Q: A phenylalanine sits in a loop of the hydrogenase maturation factor HypA, where a minibinder meets it. These are the sequences.

Target: MHELAIAQSIIEIAEKEAKNHNSSTIKKIKVQIGEFSGVVKEALEFSFEIAKNGTPAENAQLEIEIVKFKAICKTCNFTLEKIDDFNLFCPNCENVLEIISGREMRIEYIEIE

Starting binder: RRIPLNLEWTPEFIIEKVNGKYRVEAFLRRPDGSLTLVAVGENLTKKEVFENVMEAPKHIFAQ

Folding the sequences together gives this model.
Amino acid sequence: MHELAIAQSIIEIAEKEAKNHNSSTIKKIKVQIGEFSGVVKEALEFSFEIAKNGTPAENAQLEIEIVKFKAICKTCNFTLEKIDDFNLFCPNCENVLEIISGREMRIEYIEIE
Amino acid sequence: RRIPLNLEWTPEFIIEKVNGKYRVEAFLRRPDGSLTLVAVGENLTKKEVFENVMEAPKHIFAQ
């Protein structure tokens, strides 16, 4: 259910942009999904195949890039690629970590005819 | 032909410490670049901050 609604939104956005560029055919939609976004890649792929029927994206390829988690402590100036103990605070200074990547839900580009 | 969009629709968060606990504000960025506050979590522990920020905001948005 969650991934179906996301797939529908992706298609709606792509359709609007294709119309803005005078196209009725979408060939590809590229998305970036953070590993901590809560979205399951395979479920989104399945949902996309269902949602695209009867739309300008009916023959479109969905390409999904999974973006790895990365955070930085600006005080200590180091990066973390994993969060231990389910904590968003620097293990050295306890300041809140700045998340650099890993929560994305982004449409990078579409390809149209 | 390729049309770059770079459109993101996940919430953005502001986290602050208040009275020894944490407050998390969740915003949605609108197409014009403005932010709309859509949820607030208060009196959170560090673990609850993680849960609301990293595990989808079900503790903030699930009302």
């Amino acid at each position: 259910m969650h991934e179906l609604a996301i797939a529908q939104s992706i298609i709606e956005i792509a359709e609007k942009e294709a119309k803005n560029h005078n196209s009725s055919t979408i060939k590809k939609i590229k998305v970036q999904i953070g590993e901590f976004s809560g979205v399951v890649k395979e479920a989104l792929e399945f949902s996309f195949e269902i949602a695209k029927n009867g739309t300008p994206a009916e023959n479109a390829q969905l390409e999904i890039e999974i973006v790895k988690f990365k955070a930085i402590c600006k005080t200590c100036n180091f990066t973390l690629e994993k969060i231990d103990d389910f904590n968003l605070f620097c293990p050295n200074c306890e300041n809140v970590l700045e998340i650099i990547s890993g929560r994305e839900m982004r449409i990078e580009y579409i390809e149209i005819e | 032909r390729r049309i770059p969009l770079n459109l993101e629709w996940t919430p953005e968060f502001i986290i602050e410490k208040v009275n020894g606990k944490y407050r998390v504000e969740a915003f949605l960025r609108r197409p014009d670049g403005s932010l709309t506050l859509v949820a607030v979590g208060e009196n959170l522990t560090k673990k609850e901050v993680f849960e609301n920020v990293m595990e989808a905001p079900k503790h903030i948005f699930a009302q």

How do they fit together?

A: The binder's first two strands pair with a target strand, while its helix covers nearby loops. Every structure and binding effect here is computed, not measured. Residues are the binder's unless marked as HypA's.

Q: In what direction, if any, would Glu8Pro with Met54Ala move predicted binding?

A: Downward, with no reliable pose. Originally, Glu8 on the second strand forms a salt bridge with HypA Arg106, and helix residue Met54 touches HypA Phe36 and Leu88. Proline may distort the strand, and alanine offers less hydrophobic surface. The starting binder remains the current lead.

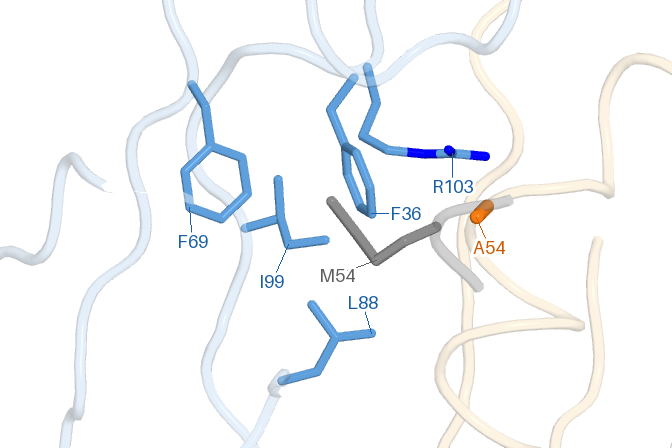
Met54Ala near HypA Phe36 and Leu88, with the old side chain gray, the new orange and target residues blue. These views use one predicted model apiece and draw its polar contacts as dashes; the text counts only contacts that most of the models share.

Q: Does Asn6Gly with Pro11Asn weaken or strengthen the modelled association?

A: It strengthens it greatly, becoming the current lead. Both sit on the second strand. Gly6 keeps the backbone hydrogen bonds to HypA Ile107 and Glu108. Where proline only grazes HypA Arg103, Asn11 rests against it and hydrogen-bonds. That plausibly helps, though neither mutation is tested alone.

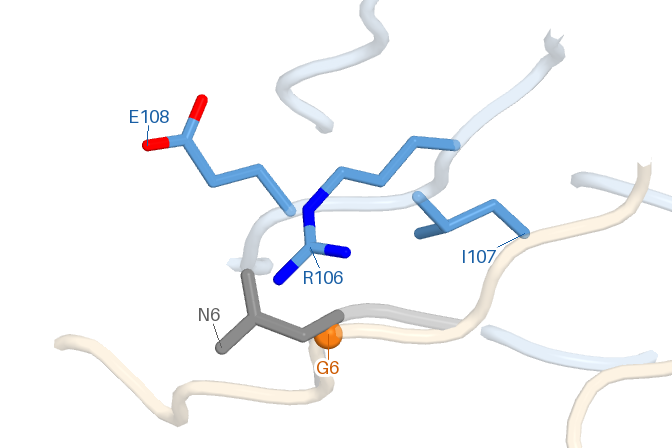
Asn6Gly beside HypA Arg106, Ile107 and Glu108.

Q: Arg2Glu with Tyr22Phe would impair predicted recognition. True?

A: Not true; it stays steady. On the first strand, position 2 loses its salt bridge to HypA Glu111 and hydrogen bond to HypA Tyr109, but escapes the like charge of HypA Lys28. On the third strand, Phe22 still touches HypA Phe89, suggesting the hydroxyl is dispensable. Neither mutation is kept.

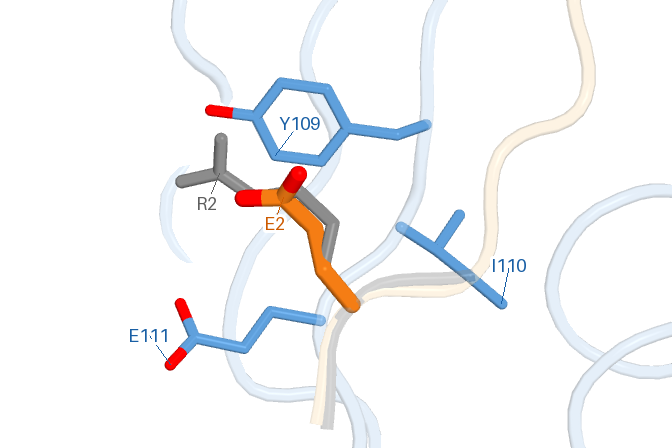
Arg2Glu beside HypA Tyr109 and Glu111.

Q: Is Asn11Asp with Phe50Tyr predicted to bind less well than the current lead?

A: No, about as well, so the lead stands. Asp11 trades the hydrogen bond to HypA Arg103 for a salt bridge. On the helix, Tyr50 covers HypA Phe86, Asn87 and Leu88 as phenylalanine does.

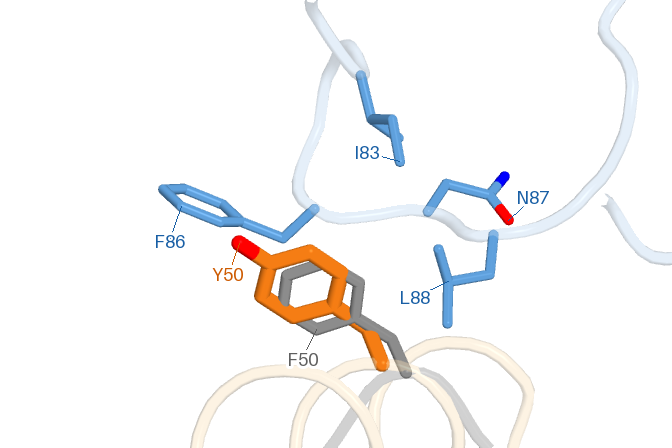
Phe50Tyr near HypA Phe86, Asn87 and Leu88.

Q: I need a design at least as good as the current lead. Does Arg2Lys with Leu7Arg clear that bar?

A: Yes, it is predicted to match the lead, without replacing it. Lys2 still touches HypA Tyr109 and Glu111 but loses the polar links. Arg7 keeps its strand pairing, reaches HypA Ile13 and adds a salt bridge to HypA Glu17, perhaps compensating.

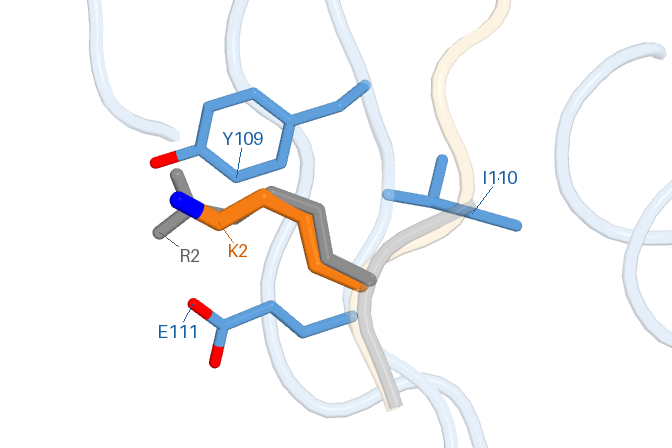
Arg2Lys beside HypA Tyr109 and Glu111.

Q: Which way would Phe13Ala with Pro57Asn move computed binding?

A: Neither way, and neither mutation is kept. Shrinking strand residue 13 removes most of its contact with HypA Arg103. On the helix, where proline has no steady partner, Asn57 touches HypA Ser37 and hydrogen-bonds to HypA Phe36's backbone. Gain and loss may cancel.

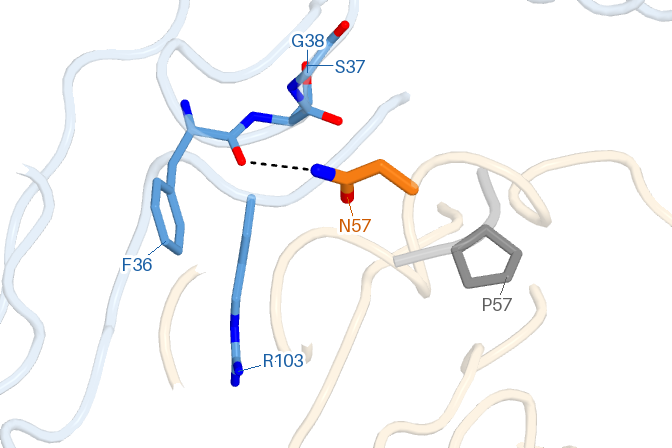
Pro57Asn near HypA Phe36 and Ser37, with the old binder overlaid on the new pose.

Q: Does Pro57Val with Ala62Pro weaken or strengthen the predicted association?

A: It strengthens it, and this design becomes the current lead. Neither original residue has a lasting contact. Now Val57 lies against HypA Phe36, and Pro62, in the tail, meets HypA His2. Either nonpolar side chain could contribute by burying more surface.

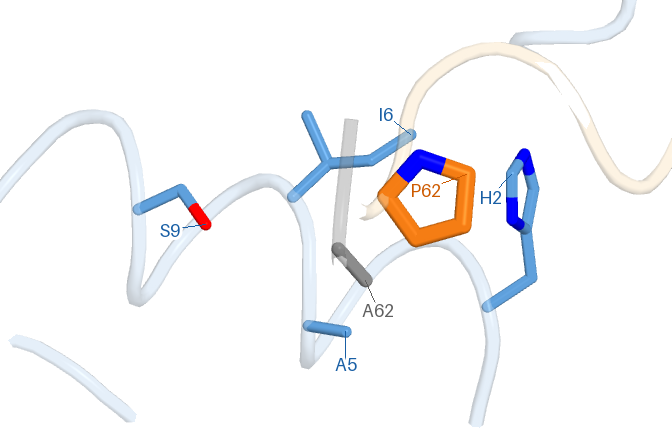
Ala62Pro near HypA His2 and Ile6.

Q: Thr10Gln with Phe61Trp would impair modelled recognition. True?

A: Not true; it holds steady, and the lead stays. Strand residue 10 goes from touching HypA Arg103 to hydrogen-bonding with it. In the tail, Trp61 gives up HypA Glu104 but gains HypA His2 and a hydrogen bond to HypA Ser37's backbone. Extra hydrogen bonds need not help, since polar groups must shed water to form them.

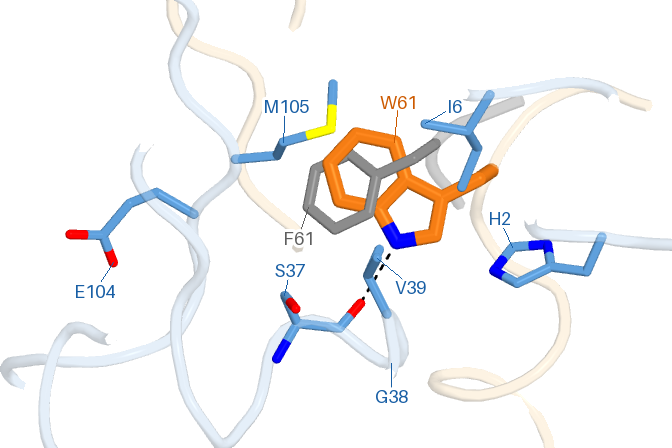
Phe61Trp among HypA His2, Ile6, Ser37 and Val39.

Q: Is Leu5Tyr with Lys46Ile expected to bind less well than the current lead?

A: Yes, far less well, so it is dropped. Between the first two strands, Leu5 touches HypA Glu17; Tyr5 also reaches HypA Ile13, Ile107 and Ile110. However, Gly6 loses a backbone bond and Ile3 and Trp9 lose packing, suggesting crowding. On the helix, Ile46 meets HypA Leu88 but forfeits lysine's contact with HypA Phe89 and salt bridge to HypA Glu94.

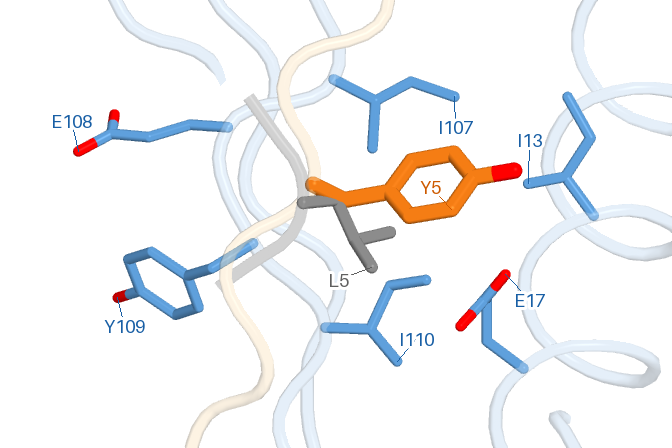
Leu5Tyr among HypA Ile13, Glu17, Ile107 and Ile110.

Q: Does Asn11Tyr with Val49Gln at least equal the current lead?

A: No, it falls short in the predictions and is set aside. Tyr11 touches HypA Ser37 and keeps its own backbone bonds, but loses asparagine's side-chain hydrogen bonds to the backbone of HypA Phe36 and Arg103. Helix residue 49 shifts from HypA Leu88 to HypA Phe89, bringing a polar group to a hydrophobic patch. Either could cost.

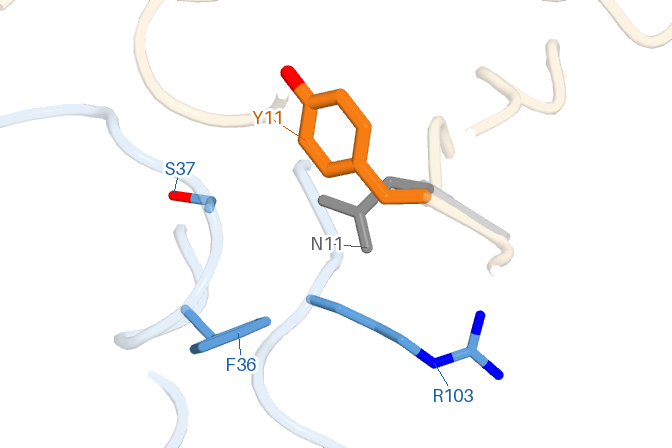
Asn11Tyr near HypA Phe36, Ser37 and Arg103.

Q: In what direction would Leu5Val with Ala56Lys move predicted binding?

A: Upward, making this the current lead. Val5 leaves HypA Glu17 for HypA Ile107 and Tyr109, keeping its backbone bond, while Asn11 and Phe13 gain contact with HypA Phe36. Compact valine may suit the strand pairing. Helix position 56 has no steady contact before or after, so any role it has is unexplained.

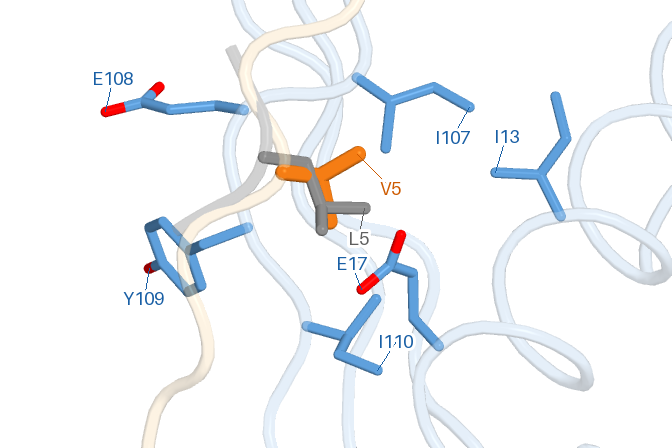
Leu5Val near HypA Glu17, Ile107 and Tyr109.

Q: Does Tyr22Met with Val57Trp weaken or strengthen the computed association?

A: It weakens it, so the lead holds. Met22 still reaches HypA Phe89, but Trp57 loses valine's contacts with HypA Phe36 and Gly38. Tryptophan may be too bulky for that loop.

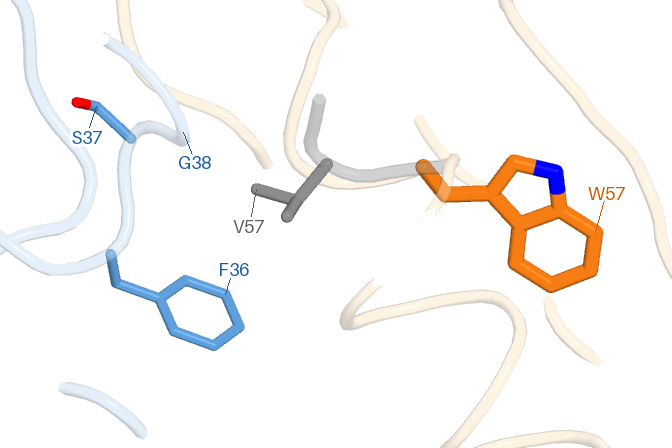
Val57Trp near HypA Phe36, Ser37 and Gly38.

Q: Asn43Asp with Pro62Asn would impair predicted recognition. True?

A: True, and severely; both are discarded. Loop position 43 has no stable target contact either way. Pro62 rests on HypA Ile6 in the current lead, whereas Asn62 finds no lasting partner, and Asn11 loses contacts too. Proline's rigid, nonpolar ring may anchor the tail.

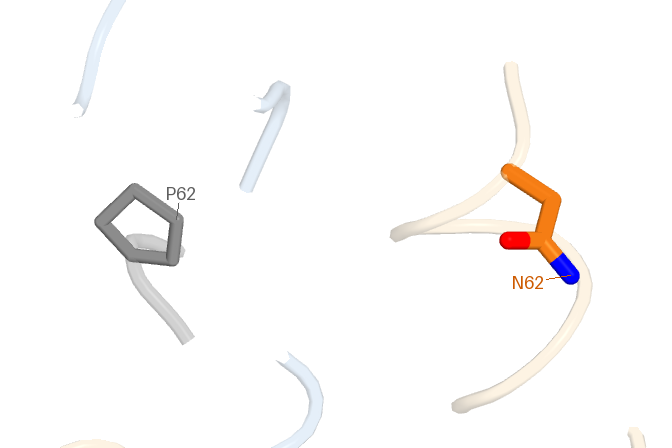
Pro62Asn, with the old binder overlaid on the new pose and no target residue near enough to draw.

Q: Is Pro4Asp with Glu8Met modelled to bind less well than the current lead?

A: No, about equally, and the lead is unchanged. First-strand position 4 only brushes HypA Glu108 and Tyr109 in either form. Met8 lies against HypA Glu104 and Arg106 just as glutamate does, so that charge seems unnecessary.

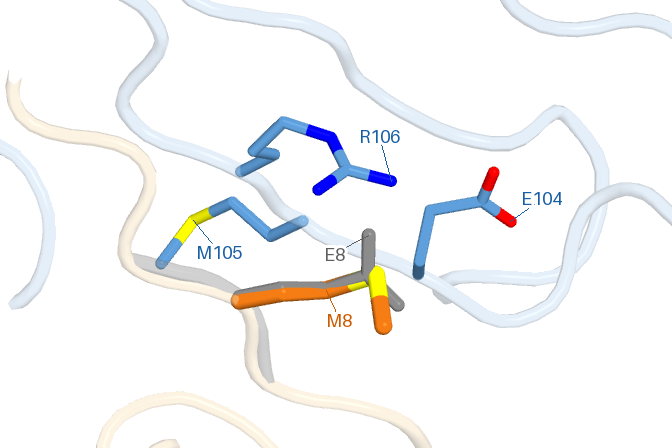
Glu8Met beside HypA Glu104 and Arg106.

Q: Does Lys46Gln with Val57Phe reach the bar set by the current lead?

A: No, its predicted binding falls short, and it is not kept. Gln46 still touches HypA Phe89 but, being neutral, loses the salt bridge to HypA Glu94. Phe57 retains HypA Phe36 but loses HypA Gly38. Charge, size or both could be responsible.

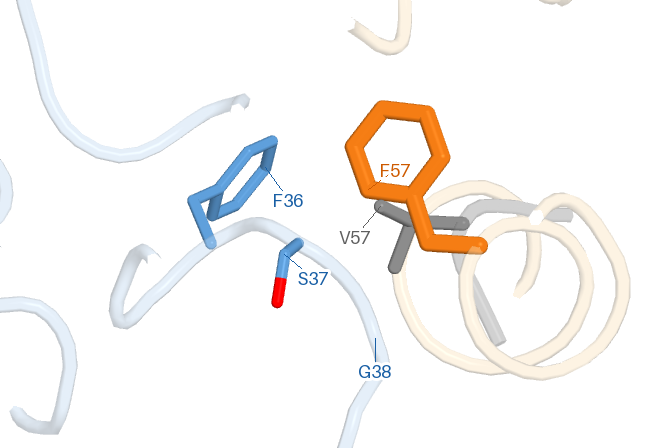
Val57Phe near HypA Phe36 and Gly38.

Q: Which way would Trp9Phe with Tyr22Ile move modelled binding?

A: Downward, leaving the lead in place. Second-strand Trp9 spans HypA Ile13, Met105 and Ile107, and the smaller Phe9 misses the last. Ile22 no longer reaches HypA Phe89. Both changes remove hydrophobic packing, a likely cause.

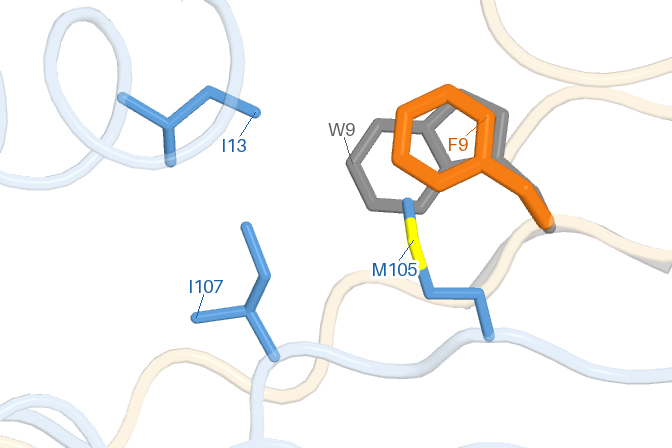
Trp9Phe among HypA Ile13, Met105 and Ile107.

Q: Which design is best overall?

A: The one carrying Leu5Val, Asn6Gly, Pro11Asn, Ala56Lys, Pro57Val and Ala62Pro. It is predicted to bind far better than the start, with a confidently modelled interface.

Final binder: RRIPVGLEWTNEFIIEKVNGKYRVEAFLRRPDGSLTLVAVGENLTKKEVFENVMEKVKHIFPQ

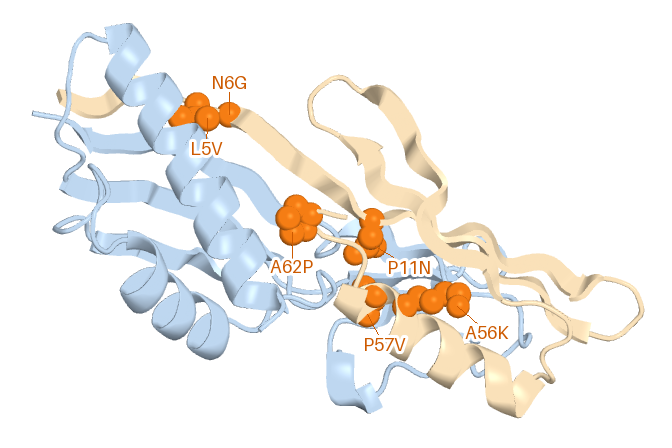
The final complex, with HypA pale blue, the binder pale orange and mutated side chains as orange spheres.

Q: What does this target want from a binder?

A: The predictions favor backbone pairing along HypA Arg103 to Ile112, with compact Val5, large aromatic Trp9 and a small polar residue, asparagine or aspartate, at 11. They favor aromatics at 22 and 50 against HypA Phe86 to Phe89, positive Lys46 facing HypA Glu94, nonpolar Met54 and Val57 on HypA Phe36, and Pro62 on HypA Ile6. Positions 2, 4 and 7 look tolerant.

They disfavor designs with bulky rings at 5, 11 or 57, proline at 8, a smaller side chain at 9, or the loss of Lys46 or Pro62. Because the mutations come in pairs, each single-position preference remains an inference.